Q: The target is a DUF1844 domain-containing protein from Gammaproteobacteria.

Target sequence: MKNEKDYTPADEKALALSFAMTALIKTLAHQKHLDMDLLFKDLSGARRRLESLGEDGAAKLLGAFAESLQAVE

Starting minibinder sequence: SSKEKLLRYLRNAKKEIRKIIKDLKEGKLPPRRGKLAILFKANLIDTVEDLVEDPDEEIKEEFKEAKELIKEALDLVEYLRKNQ

In silico complex, binder last:
């Protein structure tokens, strides 16, 4: 059975980018180079840009990601 | 408080993982889709855990429980893939 996968190359890209982004965040935090307040401000801006582009689903997901990080503040 | 926010996050994360496990067991969620959802959540939980400073025993227990659920879900995914 060659095609038993039920998700796409786009799904794999999303997973890889999520891991890359969190690795970057951890690296910057460990180096004391991460301004969490500025990060939250920029994530909020990115969420709003997605909303203005009509990508409400992606904006909601980005909001959930941001809330996960805010749990530690 | 920040501890209250963290507890709320972890409790909600556990609730969501339990729903994925239930949906997998009931055949409502294909194993590959379930694995994807679990991996996104596991990555975020791991990142949050890495950023938390000086967690107390209550917070440590919540992380432990969330990780146990993640392992259960991934084991279930593997079982389902092998038994198609």
């Amino acid at each position: 059975m060659k095609n038993e996968k039920d998700y796409t190359p786009a799904d794999e890209k999303a997973l890889a980018l999520s891991f890359a982004m969190t690795a970057l965040i951890k690296t910057l935090a460990h180096q004391k180079h991460l301004d969490m307040d500025l990060l939250f401000k920029d994530l909020s801006g990115a969420r709003r840009r997605l909303e203005s582009l009509g990508e409400d689903g992606a904006a909601k997901l980005l909001g959930a990601f941001a809330e996960s990080l805010q749990a530690v503040e | 408080s920040s501890k209250e926010k963290l507890l709320r996050y972890l409790r909600n994360a556990k609730k969501e993982i339990r729903k994925i496990i239930k949906d997998l067991k009931e055949g409502k969620l294909p194993p590959r889709r379930g694995k994807l959802a679990i991996l996104f959540k596991a990555n975020l939980i791991d990142t949050v855990e890495d950023l938390v400073e000086d967690p107390d025993e209550e917070i440590k227990e919540e992380f432990k429980e969330a990780k146990e659920l993640i392992k259960e879900a991934l084991d279930l995914v593997e079982y389902l893939r092998k038994n198609q």

A: All structures and binding effects described here are computed, not measured.

Q: The first step changes the binder's arginine 32 to isoleucine and leucine 44 to methionine. Does this variant lose affinity for the target?

A: No, it gains predicted affinity and becomes the running best. Both positions lie in the binder's second helix. Ile32 keeps the arginine's contacts with target Asp6 and Tyr7 and adds Glu4 and Lys5. Met44 reaches beyond target Phe65 to Ser68 and Leu69, perhaps because its longer, flexible chain follows that surface better. Either mutation could account for the gain.

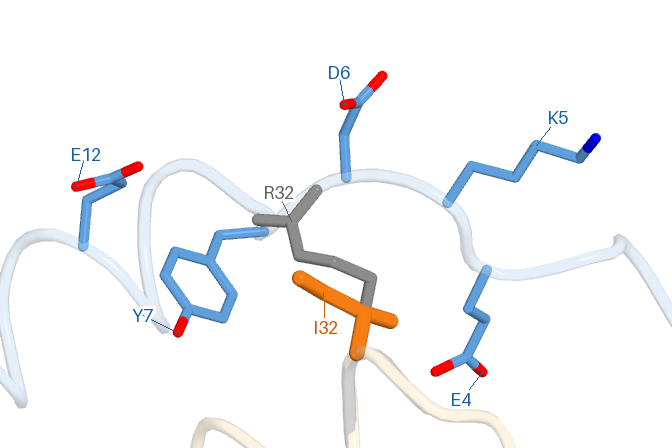
Arginine 32 to isoleucine, with the old side chain gray, the new one orange, and target residues including Glu4, Lys5, Asp6 and Tyr7 blue. Dashes in these pictures mark polar contacts in a single prediction; some don't hold up in repeat predictions, and the text doesn't count them.

Q: How do isoleucine 32 to methionine and arginine 33 to asparagine change binding?

A: They erode predicted binding, so neither is kept. Met32 loses target Glu4 and Lys5, while the short, neutral Asn33 cannot replace the arginine's salt bridge to target Asp11.

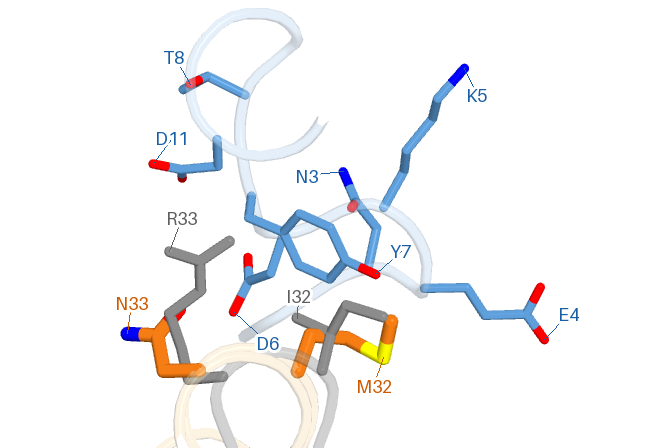
Isoleucine 32 to methionine and arginine 33 to asparagine, near target Asp6, Tyr7 and Asp11.

Q: Is binding lower or higher after asparagine 43 to methionine and valine 52 to threonine?

A: Much lower in the prediction, and the running best stands. Met43 still lies against target Ser18, Phe19 and Thr22, but lacks the amide that hydrogen-bonds to the serine and threonine. In the binder's loop, the more polar Thr52 only grazes target Val72, which the valine rests against.

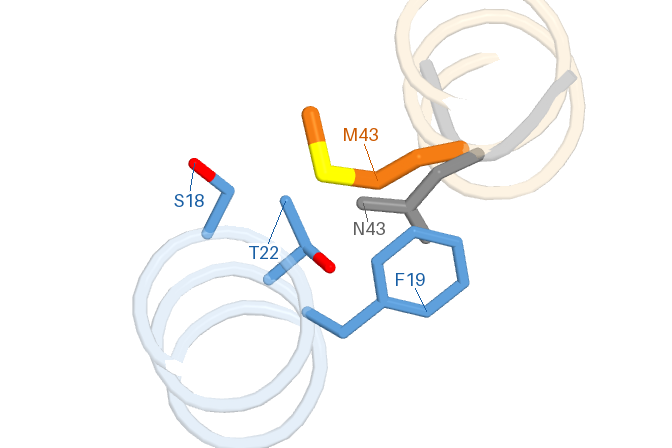
Asparagine 43 to methionine, beside target Ser18, Phe19 and Thr22.

Q: Does the variant with valine 48 to methionine and valine 52 to leucine lose affinity?

A: No, it is predicted to gain affinity, and both mutations carry forward. Both larger side chains keep contact with target Val72, and Met48 also reaches target Ser68, so together they may cover this patch more fully. Elsewhere, binder Leu6 meets target Val72, binder Tyr9 hydrogen-bonds to target Ser68, and binder Asn43 bonds to the backbone of target Ser18.

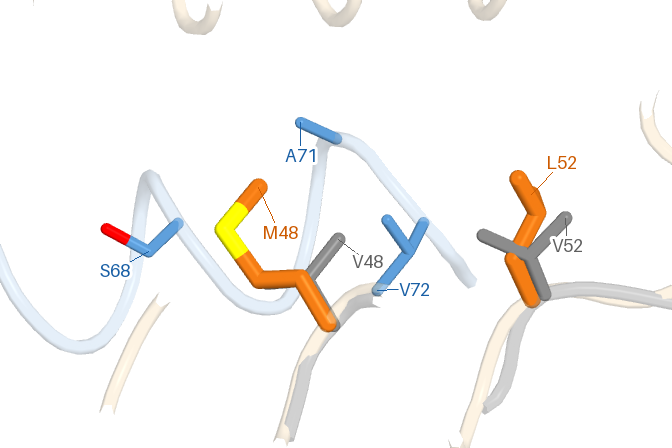
Valine 48 to methionine and valine 52 to leucine, with target Ser68, Ala71 and Val72.

Q: What do proline 31 to asparagine, arginine 33 to glutamine and leucine 36 to methionine do to binding?

A: They weaken modelled binding and are dropped. Position 31 has no stable target contact either way, and Met36 meets target Tyr7, Asp11 and Leu15 just as leucine does. Likelier causes are that neutral Gln33 gives up the salt bridge to target Asp11 and that binder Asn43 loses its hydrogen bonds to target Ser18.

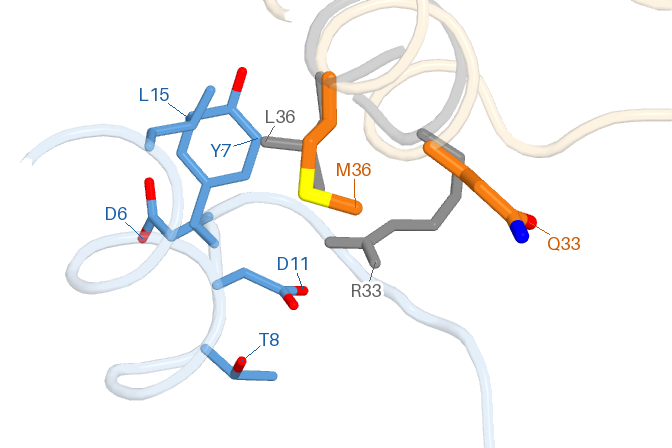
Leucine 36 to methionine and arginine 33 to glutamine, near target Tyr7, Asp11 and Leu15.

Q: Is binding lower or higher with arginine 33 to histidine, threonine 47 to histidine and leucine 51 to phenylalanine?

A: Far lower, as computed, so the running best stays. In that design, Arg33 pairs with target Asp11, Thr47 sits against target Thr22 and Lys26, and Leu51 meets target Ile25, Lys26 and Val72. The variant cannot be placed reliably on the target, so there are no new contacts to explain the loss.

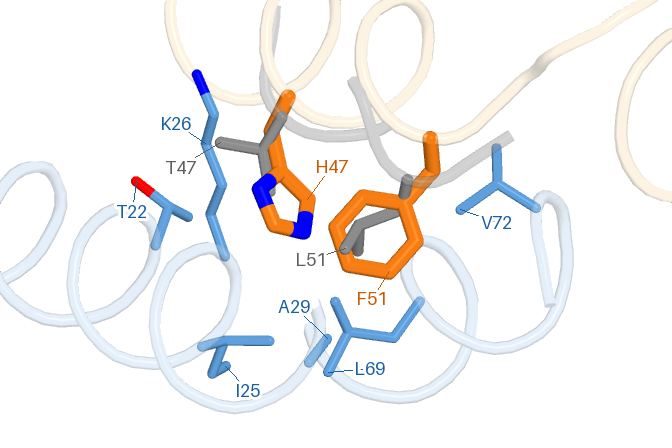
Leucine 51 to phenylalanine and threonine 47 to histidine, with target Thr22, Ile25, Lys26 and Val72.

Q: The next step takes isoleucine 32 to arginine, methionine 44 to phenylalanine and methionine 48 to valine. Is affinity lost?

A: Yes, predicted affinity falls sharply, and none is kept. Arg32 loses target Glu4 and Lys5. Phe44 retains target Phe65 and picks up Thr22 but leaves Ser68 and Leu69, and Val48 also loses target Ser68. Flexible methionines may suit this target helix better than a rigid ring or a short branch, though the three effects cannot be separated.

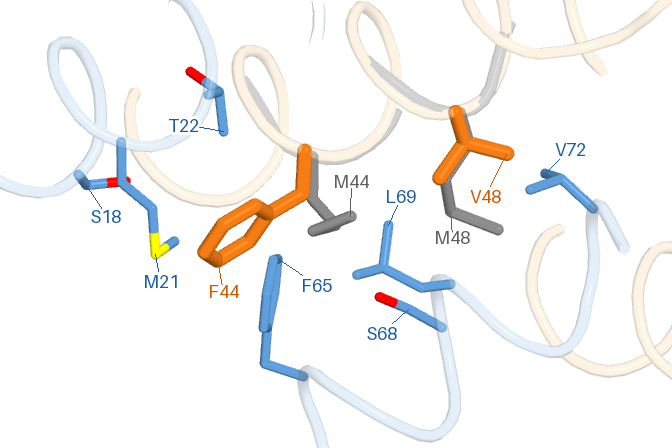
Methionine 44 to phenylalanine and methionine 48 to valine, with target Thr22, Phe65, Ser68, Leu69 and Val72.

Q: Briefly, how do phenylalanine 40 to tyrosine and methionine 48 to valine affect binding?

A: They are expected to erode it, leaving the running best unchanged. Tyr40 keeps the ring's contacts with target Ala14, Leu15 and Ser18 and adds a hydrogen bond to the Leu15 backbone. However, Val48 again falls short of target Ser68, binder Tyr9 loses its bond to that serine, and binder Leu6 leaves target Val72. Those losses may outweigh the new bond.

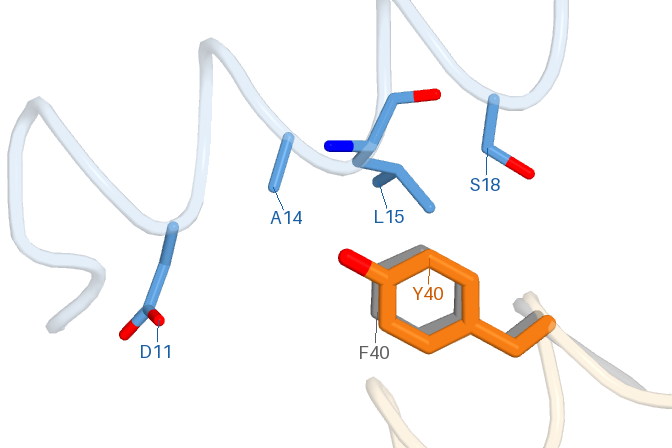
Phenylalanine 40 to tyrosine, beside target Ala14, Leu15 and Ser18.

Q: Is binding lower or higher after lysine 5 to asparagine, tyrosine 9 to histidine and phenylalanine 40 to leucine?

A: Higher by prediction, making this the running best. In the binder's first helix, His9 trades the tyrosine's hydrogen bond with target Ser68 for one to the backbone of Glu67, and nestles against target Glu67 and Ala71. Asn5 largely withdraws from target Ala71, and Leu40 keeps target Leu15 but loses Ala14 and Ser18. The compact histidine is a plausible source of the gain, but it is never changed alone.

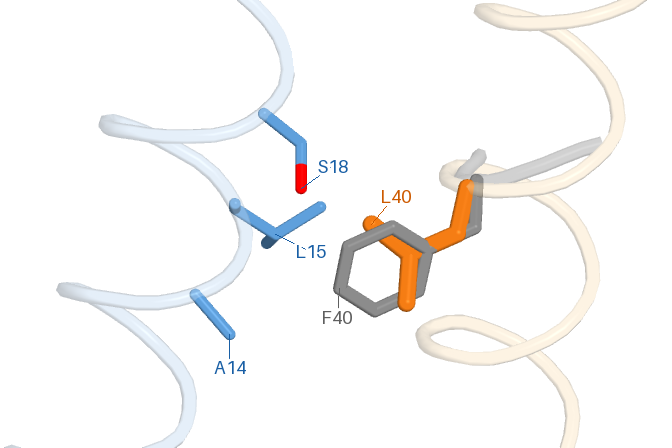
Phenylalanine 40 to leucine, beside target Ala14, Leu15 and Ser18.

Q: Do asparagine 5 to valine and methionine 48 to isoleucine cost affinity?

A: Yes, a great deal of predicted affinity, so both are discarded. Val5 only brushes target Ala71, like the asparagine, and Ile48 still meets target Ser68 and Val72. Elsewhere, binder Leu6 loses target Val72 and binder Lys35 loses target Tyr7. Branching close to the backbone may fit poorly at 48, as the valine variants also suggest, but the contacts do not explain so large a drop.

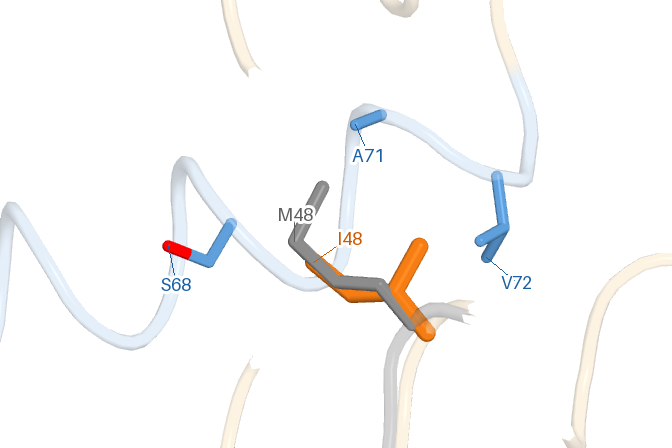
Methionine 48 to isoleucine, with target Ser68, Ala71 and Val72.

Q: How does binding respond to arginine 33 to serine and threonine 47 to isoleucine?

A: It weakens in the prediction, and the running best holds. Ile47 adds hydrophobic contact with target Ile25 and Leu69 while keeping Thr22 and Lys26. Ser33, however, loses the salt bridge to target Asp11, and the extra packing apparently fails to make up for it.

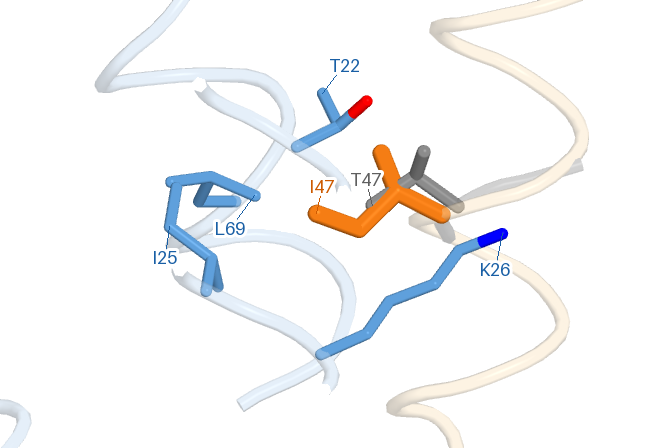
Threonine 47 to isoleucine, among target Thr22, Ile25, Lys26 and Leu69.

Q: Does binding end up lower or higher with histidine 9 to tyrosine and leucine 36 to isoleucine?

A: Much lower, as modelled, and neither carries forward. Tyr9 returns to target Ser68, giving up the histidine's hold on target Glu67 and Ala71. Ile36 touches the same target residues as leucine, Tyr7, Asp11 and Leu15, so any cost of its different branching does not show in the contacts.

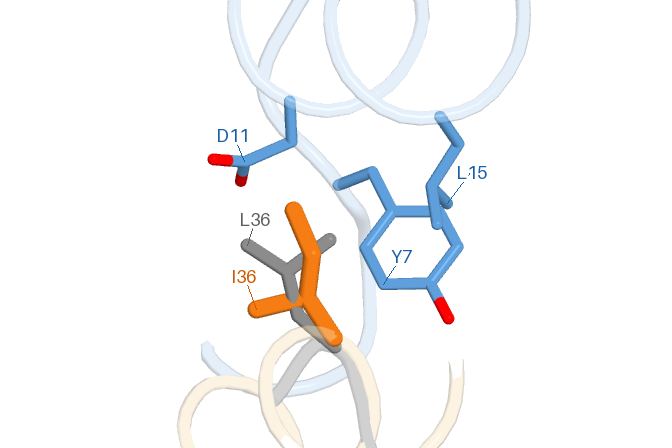
Leucine 36 to isoleucine, near target Tyr7, Asp11 and Leu15.

Q: Is affinity lost with leucine 40 to arginine, asparagine 43 to proline and arginine 81 to serine?

A: Yes, the computed loss is large, and the variant is set aside. Arg40 exchanges contact with target Leu15 for a salt bridge to Asp11. Pro43 loses the hydrogen bonds to target Ser18 and Thr22 and may also distort the binder's second helix. In the third helix, Ser81 gives up only a faint contact with target Asp6.

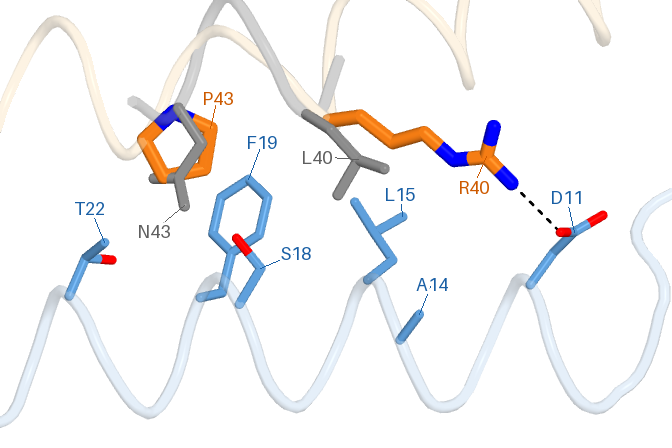
Asparagine 43 to proline and leucine 40 to arginine, with target Asp11, Leu15, Ser18, Phe19 and Thr22.

Q: What is the effect of histidine 9 to tyrosine together with leucine 40 to threonine?

A: The pair erodes predicted binding and is not kept. Tyr9 again swaps the backbone bond at target Glu67 for a bond to Ser68. The small, polar Thr40 scarcely reaches target Leu15, probably leaving that hydrophobic side chain less covered than leucine does.

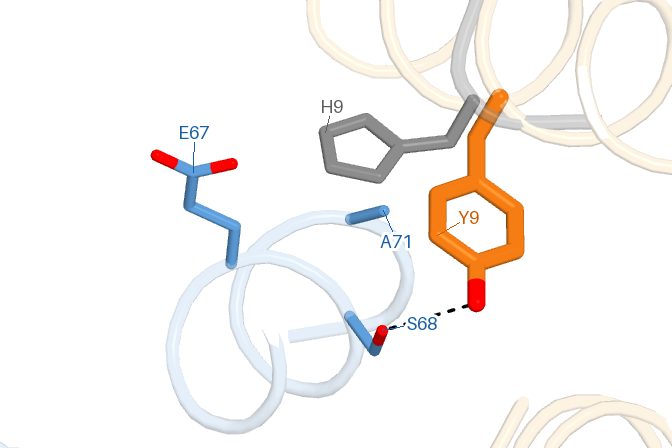
Histidine 9 to tyrosine, beside target Glu67, Ser68 and Ala71.

Q: Is binding lower or higher after asparagine 43 to histidine and glutamate 53 to lysine?

A: Predicted binding is far lower, so the running best remains. His43 still hydrogen-bonds to target Thr22 but not to the backbone of Ser18. In the binder's loop, Lys53 reverses the charge and breaks the glutamate's salt bridge with target Lys32. Either loss could matter.

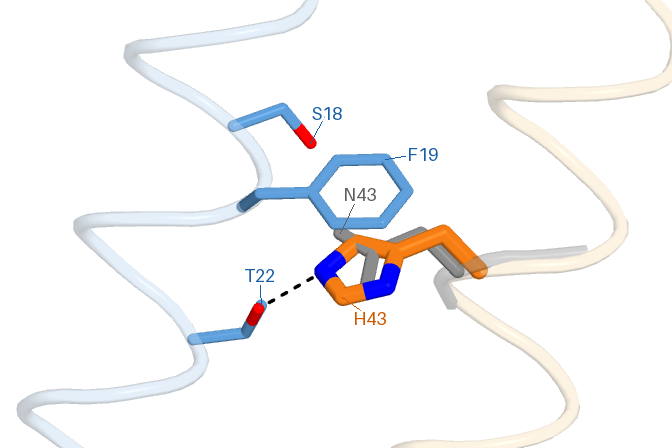
Asparagine 43 to histidine, beside target Ser18, Phe19 and Thr22.

Q: Does the variant with leucine 6 to proline, isoleucine 32 to arginine and arginine 33 to serine lose affinity?

A: Yes, it is predicted to lose a lot, and it is dropped. Pro6 loses target Val72, hardly reaches Ala71, and may disrupt the binder's first helix. Arg32 meets target Asp6 and Tyr7 as isoleucine does, while Ser33 again forfeits the salt bridge to target Asp11.

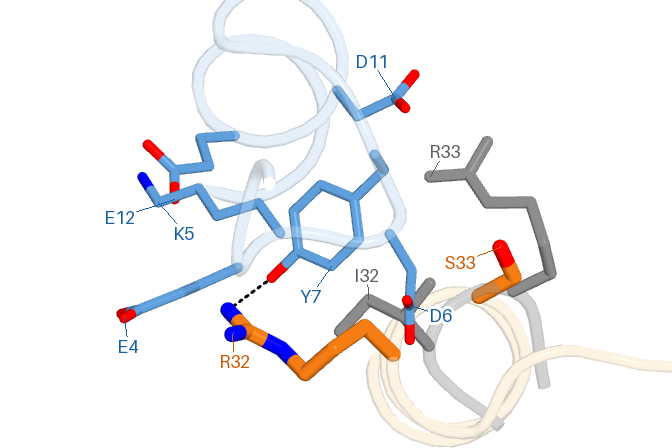
Isoleucine 32 to arginine and arginine 33 to serine, near target Asp6, Tyr7 and Asp11.

Q: Which design is best overall?

A: The one from the ninth step, with a confidently modelled interface and far better predicted binding than the start. It carries lysine 5 to asparagine, tyrosine 9 to histidine, arginine 32 to isoleucine, phenylalanine 40 to leucine, leucine 44 to methionine, valine 48 to methionine and valine 52 to leucine.

Its sequence: SSKENLLRHLRNAKKEIRKIIKDLKEGKLPPIRGKLAILLKANMIDTMEDLLEDPDEEIKEEFKEAKELIKEALDLVEYLRKNQ

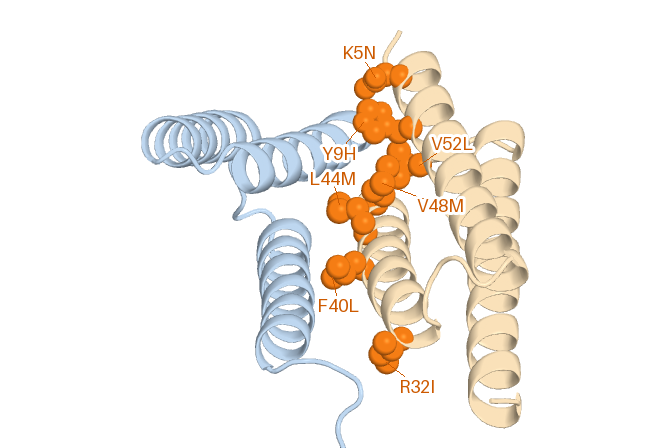
The whole final complex, with the target pale blue, the binder pale orange, and side chains that differ from the start as orange spheres.

Q: What does this target want from a binder?

A: The predictions favor a largely hydrophobic second helix with specific polar anchors, though mutations always come in groups, so individual roles are inferred. Binder Ile32, Leu36, Leu39 and Leu40 cover the region around target Tyr7 and Leu15. Flexible methionines at binder positions 44 and 48, with leucines at 6, 51 and 52, cover target Phe65, Ser68, Leu69 and Val72.

The favored anchors are Arg33 for target Asp11, Asn43 for target Ser18 and Thr22, His9 for the backbone of target Glu67, and probably Glu53 for target Lys32. Every variant that replaces binder Arg33 or Asn43 is predicted to bind less well, and far less well for Asn43.

In the binder, the predictions argue against proline within the contacting helices, valine or isoleucine at 48, polar side chains at 40, and adding a new contact at the price of an existing anchor.